# Substitutions in a minibinder against an antitoxin SocA-like Panacea domain protein

The target was the antitoxin SocA-like Panacea domain-containing protein from Gammaproteobacteria.

Target sequence: MENVIINVIKYILSAYPYKEELSASRLTKMLYLTDWKNAIEHDTQLSQTVWHFNHYGPYVDDFVDMARKDKDINVVNTKTMFGGNKQLFKLSDKNSGKIDLSDELKVIVDFVINATKDKNYDDFIKLVYSTYPVISSSKYSNLDLVSKAREYKSQLNAR

Starting binder sequence: MSEEDKEAVKKTRKALKEGGLGPLRVVPLGVEVPKQLRPAAEKIKKAKDPDERRELSREFFNKVVSLER

A model of the two together, with the target as the first chain:
């Protein structure tokens, strides 16, 4: 489970075309979208970690914390235009080898990359907030993505 | 509803099911938004308040679910 998540992160860091956009927030939300898409396709989450709907939307700390501890991932501290600190996540130059991720998961992550890569931060966040778990849940609740995926598909198939 | 509108609703449902990314992603998948849903989609695009956008997005989804009846 942890190996799957870190390899999804590494794949995003490798494949996302705009490396300077990969902040903790964007990475976390891209992982949410991946986990949600996987729940739709395969009726499972990528890990046992429970997503929480907080005031910043779907949230966990676990995944970026995992990236911060990984020897192959560099964290680059930088400034926003407002002078605040942000962290960018990048693969180290020596990690050009293959990332151990199934072809099925690569397809899911590529879909998420393609859906998000040309969106500025505001439009990216609007996309995340339009997803079914967010629109169908109360703020500050846990987001059970498998249960939500079943509801979602059931309602779209109801005839 | 016209046959064209029925086909557009089918495509919208399919795109939502396959993509899962809500109304603002459906159009880039090449899916025409049904005429009955276009006002709702425009409201979502224009809303500035996140809670309002969430409510409008729920309304859009509910309309998609109901439209083949």
């Amino acid at each position: 489970m942890e190996n799957v998540i870190i390899n999804v992160i590494k794949y995003i860091l490798s494949a996302y075309p705009y490396k300077e956009e990969l902040s903790a927030s964007r990475l976390t939300k891209m992982l949410y979208l991946t986990d949600w898409k996987n729940a739709i396709e395969h009726d499972t989450q990528l890990s046992q970690t429970v997503w929480h709907f907080n005031h910043y939307g779907p949230y966990v700390d676990d995944f970026v914390d995992m990236a911060r501890k990984d020897k192959d991932i560099n964290v680059v501290n930088t400034k926003t235009m407002f002078g605040g600190n942000k962290q960018l996540f990048k693969l180290s130059d020596k990690n050009s080898g293959k990332i151990d991720l199934s072809d099925e998961l690569k397809v899911i992550v590529d879909f998420v990359i393609n859906a998000t890569k040309d969106k500025n931060y505001d439009d990216f966040i609007k996309l995340v907030y339009s997803t079914y778990p967010v629109i169908s849940s109360s703020k500050y609740s846990n987001l059970d993505l498998v249960s939500k995926a079943r509801e979602y598909k059931s309602q779209l198939n109801a005839r | 509803m016209s046959e064209e509108d029925k086909e557009a609703v089918k495509k919208t449902r399919k795109a939502l099911k396959e993509g899962g990314l809500g109304p603002l992603r459906v159009v880039p998948l090449g899916v025409e938004v049904p005429k009955q849903l276009r006002p709702a989609a425009e409201k979502i695009k224009k809303a500035k308040d996140p809670d309002e956008r969430r409510e409008l997005s729920r309304e859009f989804f509910n309309k998609v679910v109901s439209l083949e009846r």

All structures and binding effects described here were computed; none came from measurement.

## Round 1: R54->Y

For R54->Y, the prediction was weaker binding than with the starting design. The arginine, in binder helix 4, had rested against target F53, V134 and I135 and hydrogen-bonded to the backbone of V134 and S137. Tyrosine kept the packing and the S137 bond but lost the bond to V134. Arginine can donate to several carbonyls at once, which probably suited this site better than a single hydroxyl, despite the variant's new contacts elsewhere.

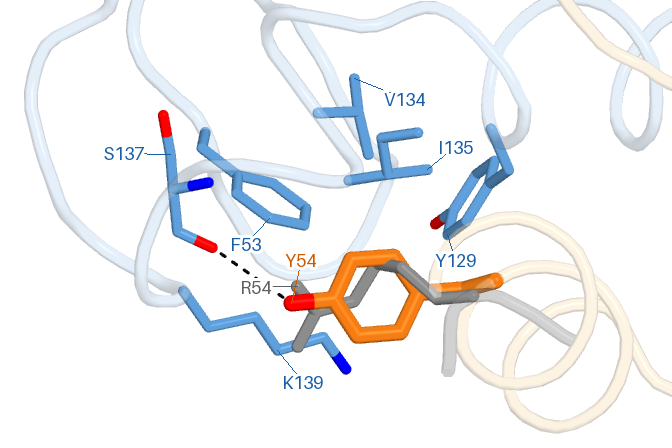
R54->Y, with the old side chain in gray, the new one in orange, and target residues, including F53, V134, I135 and S137, in blue. Dashes in these pictures mark polar contacts in a single prediction; some don't hold up in repeat predictions, and the text doesn't count them.

## Round 2: R58->K

With R58->K, predicted association seemed to hold, and the starting design stayed. This helix 4 arginine had lain against target I135 and hydrogen-bonded to its backbone, whereas lysine only grazed it. The bond was apparently dispensable, at least with another long, positive side chain in place.

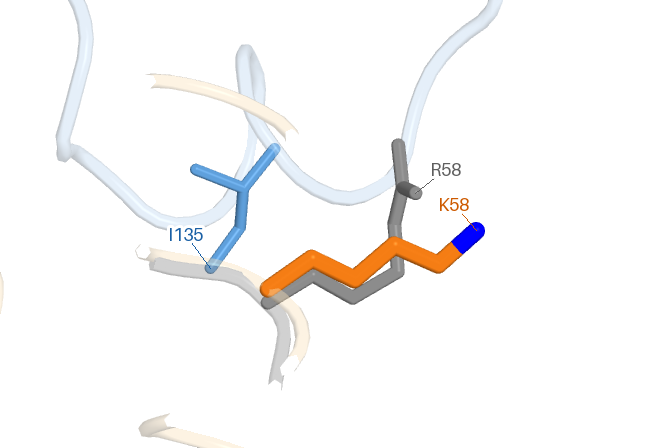
R58->K beside target I135.

## Round 3: L16->G/D51->Q

The computed effect of L16->G/D51->Q on binding was strongly unfavorable. L16, in binder helix 1, had contacted target L156 and made a backbone hydrogen bond to Y152, while D51, in helix 4, had formed a salt bridge with target K139. The variant could not be placed reliably. Lost hydrophobic contact, a helix loosened by glycine and a missing charge pair were all plausible causes, but could not be separated.

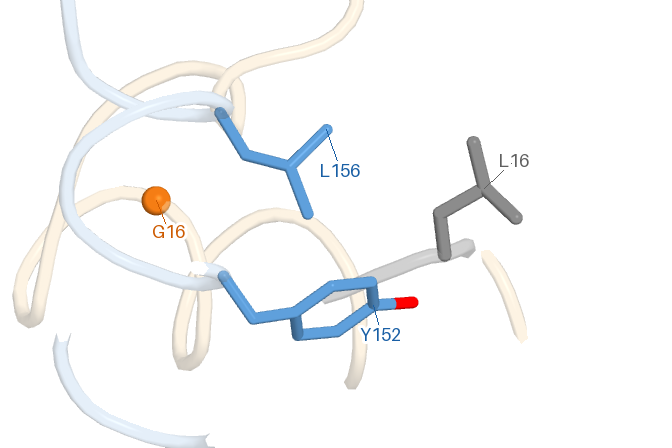
L16->G near target Y152 and L156, with the variant superimposed on the earlier design's pose.

## Round 4: R58->V

With R58->V present, the binder's hold was predicted to loosen. No dependable pose emerged, so the fate of the contact with target I135 was unclear. Since lysine had been tolerated, valine may have lacked the reach or charge, or its branched side chain may have sat poorly in helix 4.

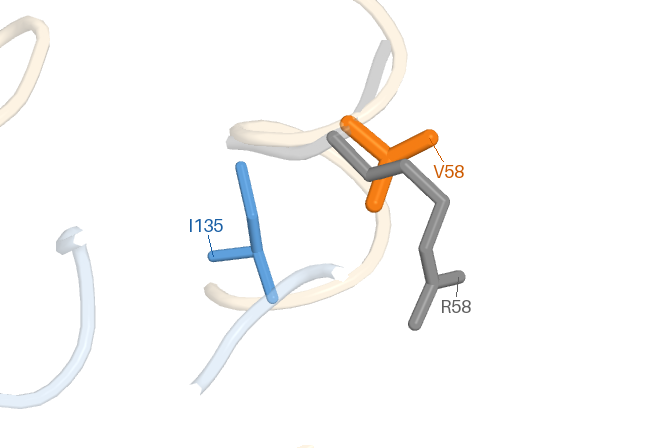
R58->V beside target I135.

## Round 5: K45->R

K45->R yielded a binder predicted to be about equivalent to the best design so far, and was not kept. Neither side chain at this helix 3 position made lasting contact with the target, so exchanging one positive residue for another presumably mattered little.

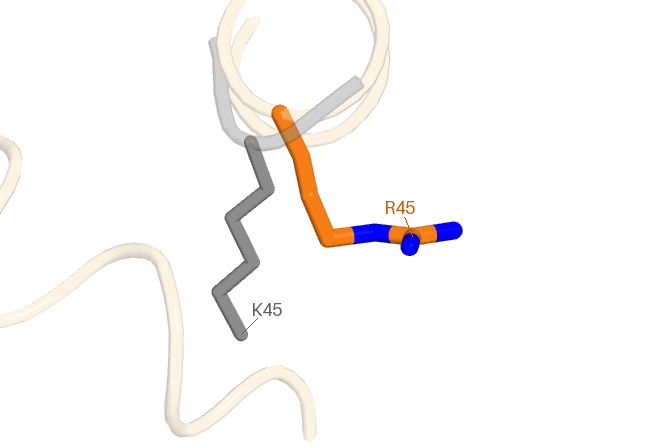
K45->R, with no target residue near enough to be drawn.

## Round 6: G19->K/R58->K

All told, the G19->K/R58->K variant was predicted to bind more weakly. G19, at the end of binder helix 1, had brushed target K37, I40 and F111, and binder R58 had engaged target I135; the variant's pose was uncertain. Because R58->K alone had been neutral, suspicion fell on the lysine at 19, or on the combination. A long, positive side chain may have fitted badly beside the target's K37 and two hydrophobic residues.

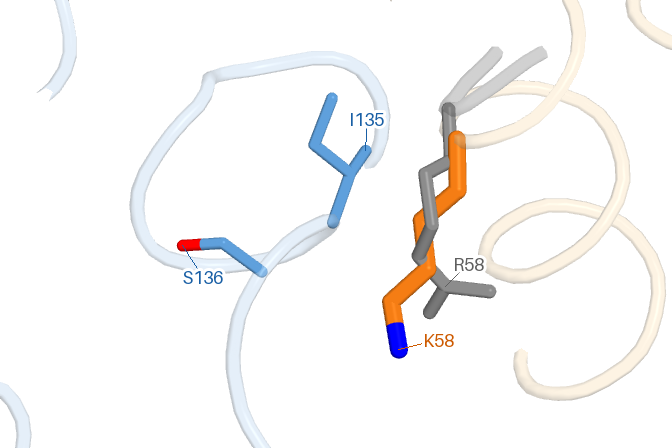
R58->K near target I135 and S136.

## Round 7: E68->D

For E68->D, predicted binding was essentially unchanged. The glutamate, in the binder's C-terminal tail, had no consistent partner, and aspartate only skimmed target A158 and R159. Contacts appeared elsewhere, from binder L21 to target L33 and from binder P23 and L24 to target S130, but brought no evident benefit. The glutamate stayed.

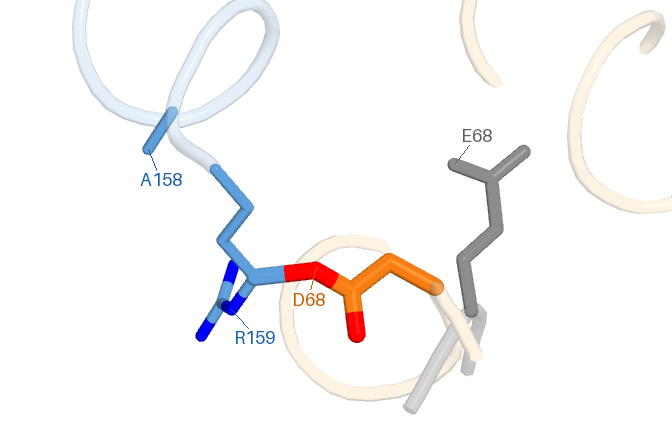
E68->D near target A158 and R159.

## Round 8: R69->Q

With R69->Q, modelled association seemed to stay level, leaving the start as the best design so far. The binder's last residue traded a hydrogen bond to the backbone of target A158 for packing against R159. Chain ends are often mobile, so neither contact may have been worth much.

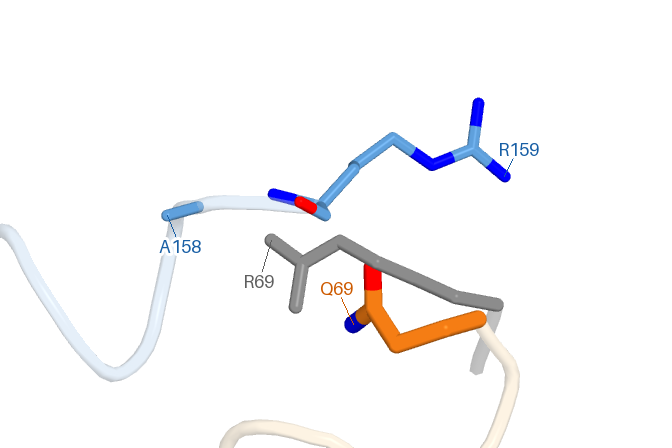
R69->Q near target A158 and R159.

## Round 9: G19->T

The computed effect of G19->T on binding was favorable, and the substitution was carried forward. Where glycine had made only glancing contact with target K37, I40 and F111, threonine settled against F111. A small, uncharged side chain with a methyl group probably filled space beside the aromatic ring without the length or charge of the lysine tried earlier. The gain came even though binder R25 now lay close to the similarly charged target K119.

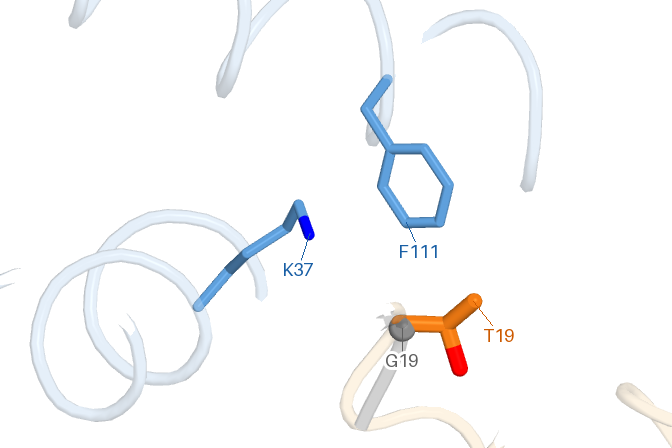
G19->T beside target K37 and F111.

## Round 10: G20->L

Once G20->L was added, the binder's hold was expected to loosen relative to the best design so far. This loop residue kept its backbone hydrogen bond to target W36, and leucine added contacts with I40 and Y152. However, binder E18 lost its backbone bond to target K37, and binder T19 and R25 came away from target F111 and L127, respectively. Making room for leucine apparently cost the neighbors more than it contributed.

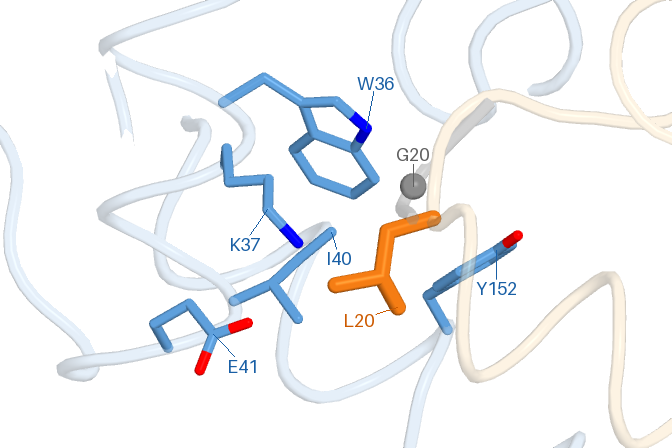
G20->L among target W36, K37, I40, E41 and Y152.

## Round 11: F61->M

F61->M, applied to this design, yielded a looser binder in the prediction. From helix 4, the phenylalanine had reached target Y132, I135, Y152, Q155 and L156; methionine retained only I135 and Y152. Hydrophobicity alone seemed insufficient, probably because a thin, flexible chain could not cover the patch as a broad ring did.

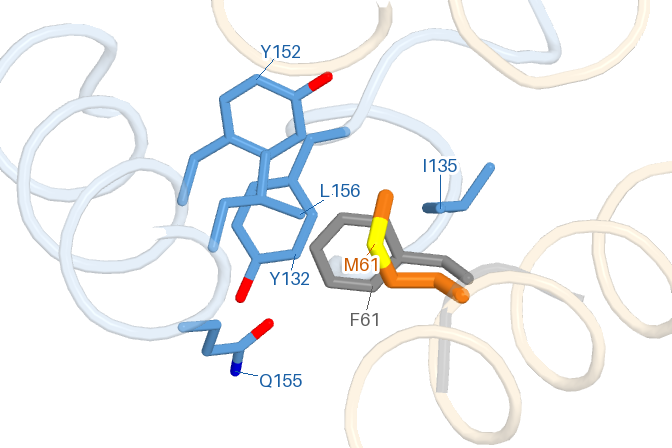
F61->M among target Y132, I135, Y152, Q155 and L156.

## Round 12: G22->K/R58->G

Overall, the G22->K/R58->G variant was predicted to bind far more weakly. Lysine in the binder's loop leaned on target S130, which glycine had scarcely reached, while position 58 all but lost target I135. Binder R25 also left target L127, although binder A47, P50 and S57 gained contacts. These changes did not readily explain so large a drop. Glycine may have destabilized helix 4, or lysine strained the loop; neither substitution was tested alone.

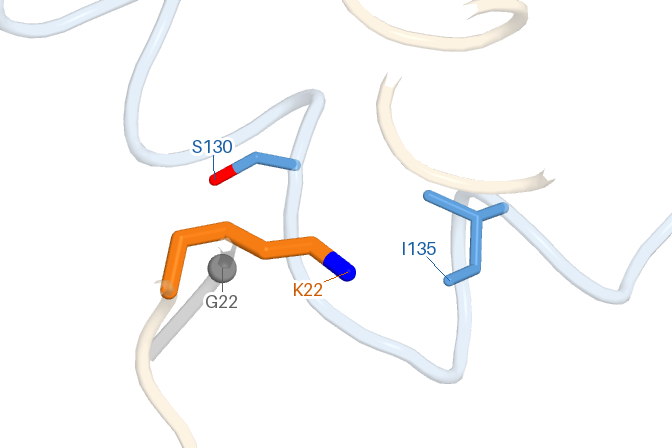
G22->K near target S130 and I135.

## Round 13: E18->N/L21->K

For E18->N/L21->K, the prediction was weakened binding. Binder E18, in helix 1, had made a backbone hydrogen bond to target K37, and asparagine held no stable contact. Binder L21, in the following loop, had nestled against target F111 and L127, whereas lysine only brushed K37 and F111.

The pose shifted: binder L24 moved onto target K37, F111 and L127, while binder T19, G20 and R25 lost contacts. Placing a charge on a hydrophobic patch was a plausible cause, though the asparagine could have contributed.

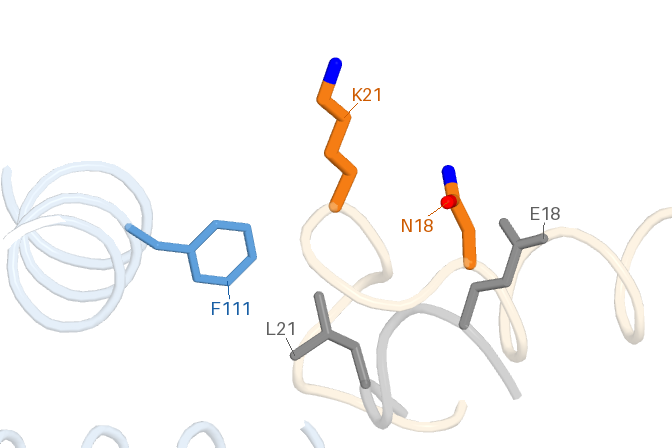
E18->N/L21->K near target F111, with the old binder superimposed on the new pose.

## Round 14: P28->E

With P28->E, predicted association seemed to improve, and the substitution joined G19->T in the best design so far. The proline, in binder helix 2, had no regular target partner; glutamate formed a salt bridge with target K119. That lysine had been lying near binder R25, so an acid probably offset the local positive charge, and removing proline may also have steadied the helix. A contact between binder K17 and target N157 was lost, while binder T19 gained a backbone hydrogen bond to target K37.

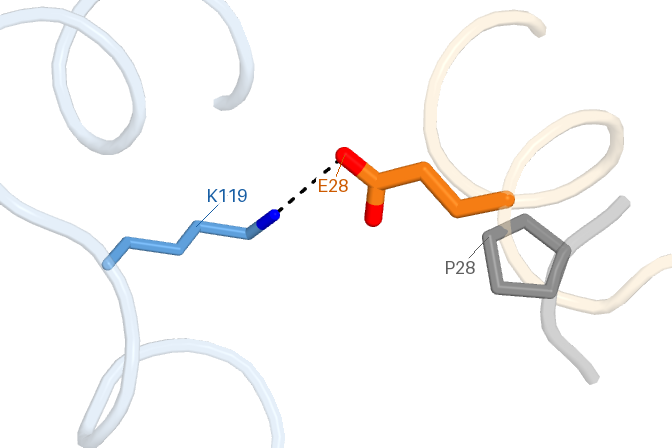
P28->E beside target K119.

## Round 15: K17->L/R69->Q

The modelled effect of K17->L/R69->Q on binding was favorable, and both substitutions were kept. In binder helix 1, lysine's hydrogen bond to target N157 gave way to leucine packing against K153 and L156. Binder position 69 had no persistent contact before or after, and R69->Q alone had been neutral in an earlier background. Leucine was therefore the likelier contributor, presumably by covering target L156 and the aliphatic stem of K153.

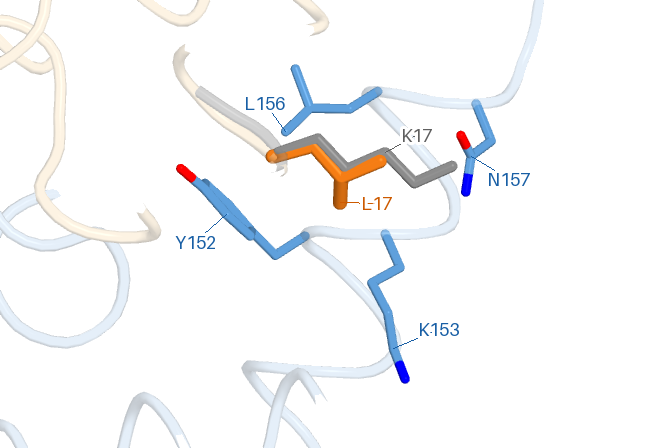
K17->L near target Y152, K153, L156 and N157.

## Round 16: R53->M

With R53->M in place, the binder's hold was predicted to tighten, and the substitution was retained. The helix 4 arginine had pressed against target K126, bringing two positive charges together. Methionine preserved that contact without the charge and also reached target S130, so relief of repulsion was a likely explanation.

Elsewhere, binder L24, A47 and P50 gained contacts with target L127, K126 and I125, respectively. Binder R25 moved away from target K119 and L127, and binder R58 stopped packing against target I135.

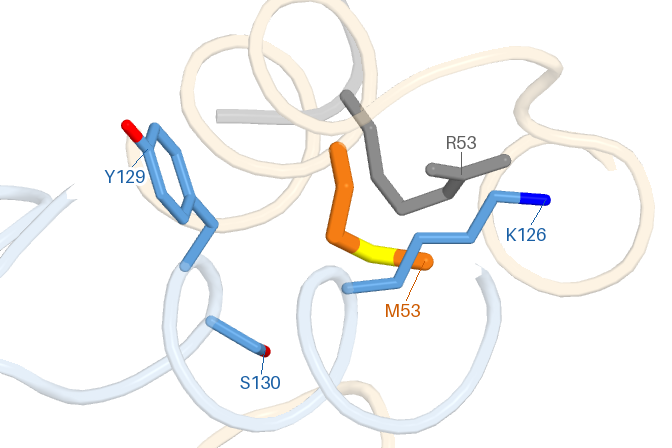
R53->M near target K126, Y129 and S130.

## The design with K17->L/G19->T/P28->E/R53->M/R69->Q

The best design overall carried these five substitutions. Its predicted binding ranked far above that of the start, and its interface was modelled with confidence.

Final binder sequence: MSEEDKEAVKKTRKALLETGLGPLRVVELGVEVPKQLRPAAEKIKKAKDPDEMRELSREFFNKVVSLEQ

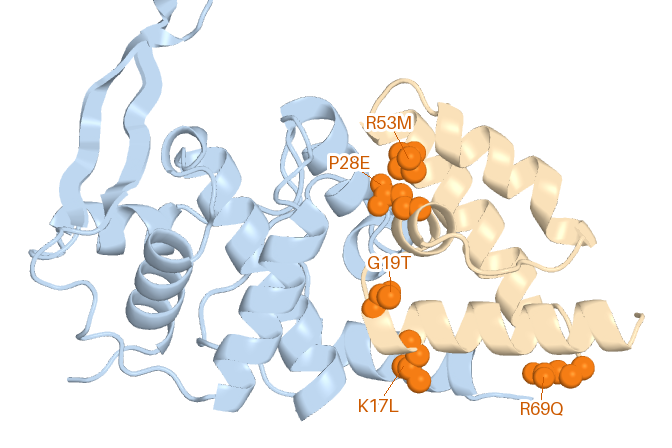
The final complex, with the target in pale blue, the binder in pale orange, and side chains that differ from the start as orange spheres.

## What this target wanted from a binder

On binder helix 4, the predictions favored an aromatic ring at 61 for the patch around target Y132 and Y152, and arginine at 54 for the backbone of target V134 and S137. They preferred uncharged methionine at 53, opposite target K126, and accepted either arginine or lysine at 58. Binder D51 paired with target K139, though its contribution was never isolated.

Across helix 1, the loop and helix 2, they favored a small side chain such as threonine at 19 against target F111, glycine at 20, and an acid at 28 facing target K119. Leucines at 16 and 17 against target L156, and at 21 against target F111, also appeared useful, on the evidence of paired substitutions. Binder positions 45, 68 and 69 were indifferent to the changes tried.

The predictions argued against bulk at binder position 20, short side chains at 58, giving up the arginine at 54 or the ring at 61, and positive charge beside the target's lysines. Less certainly, they also disfavored lysine at binder positions 19, 21 and 22.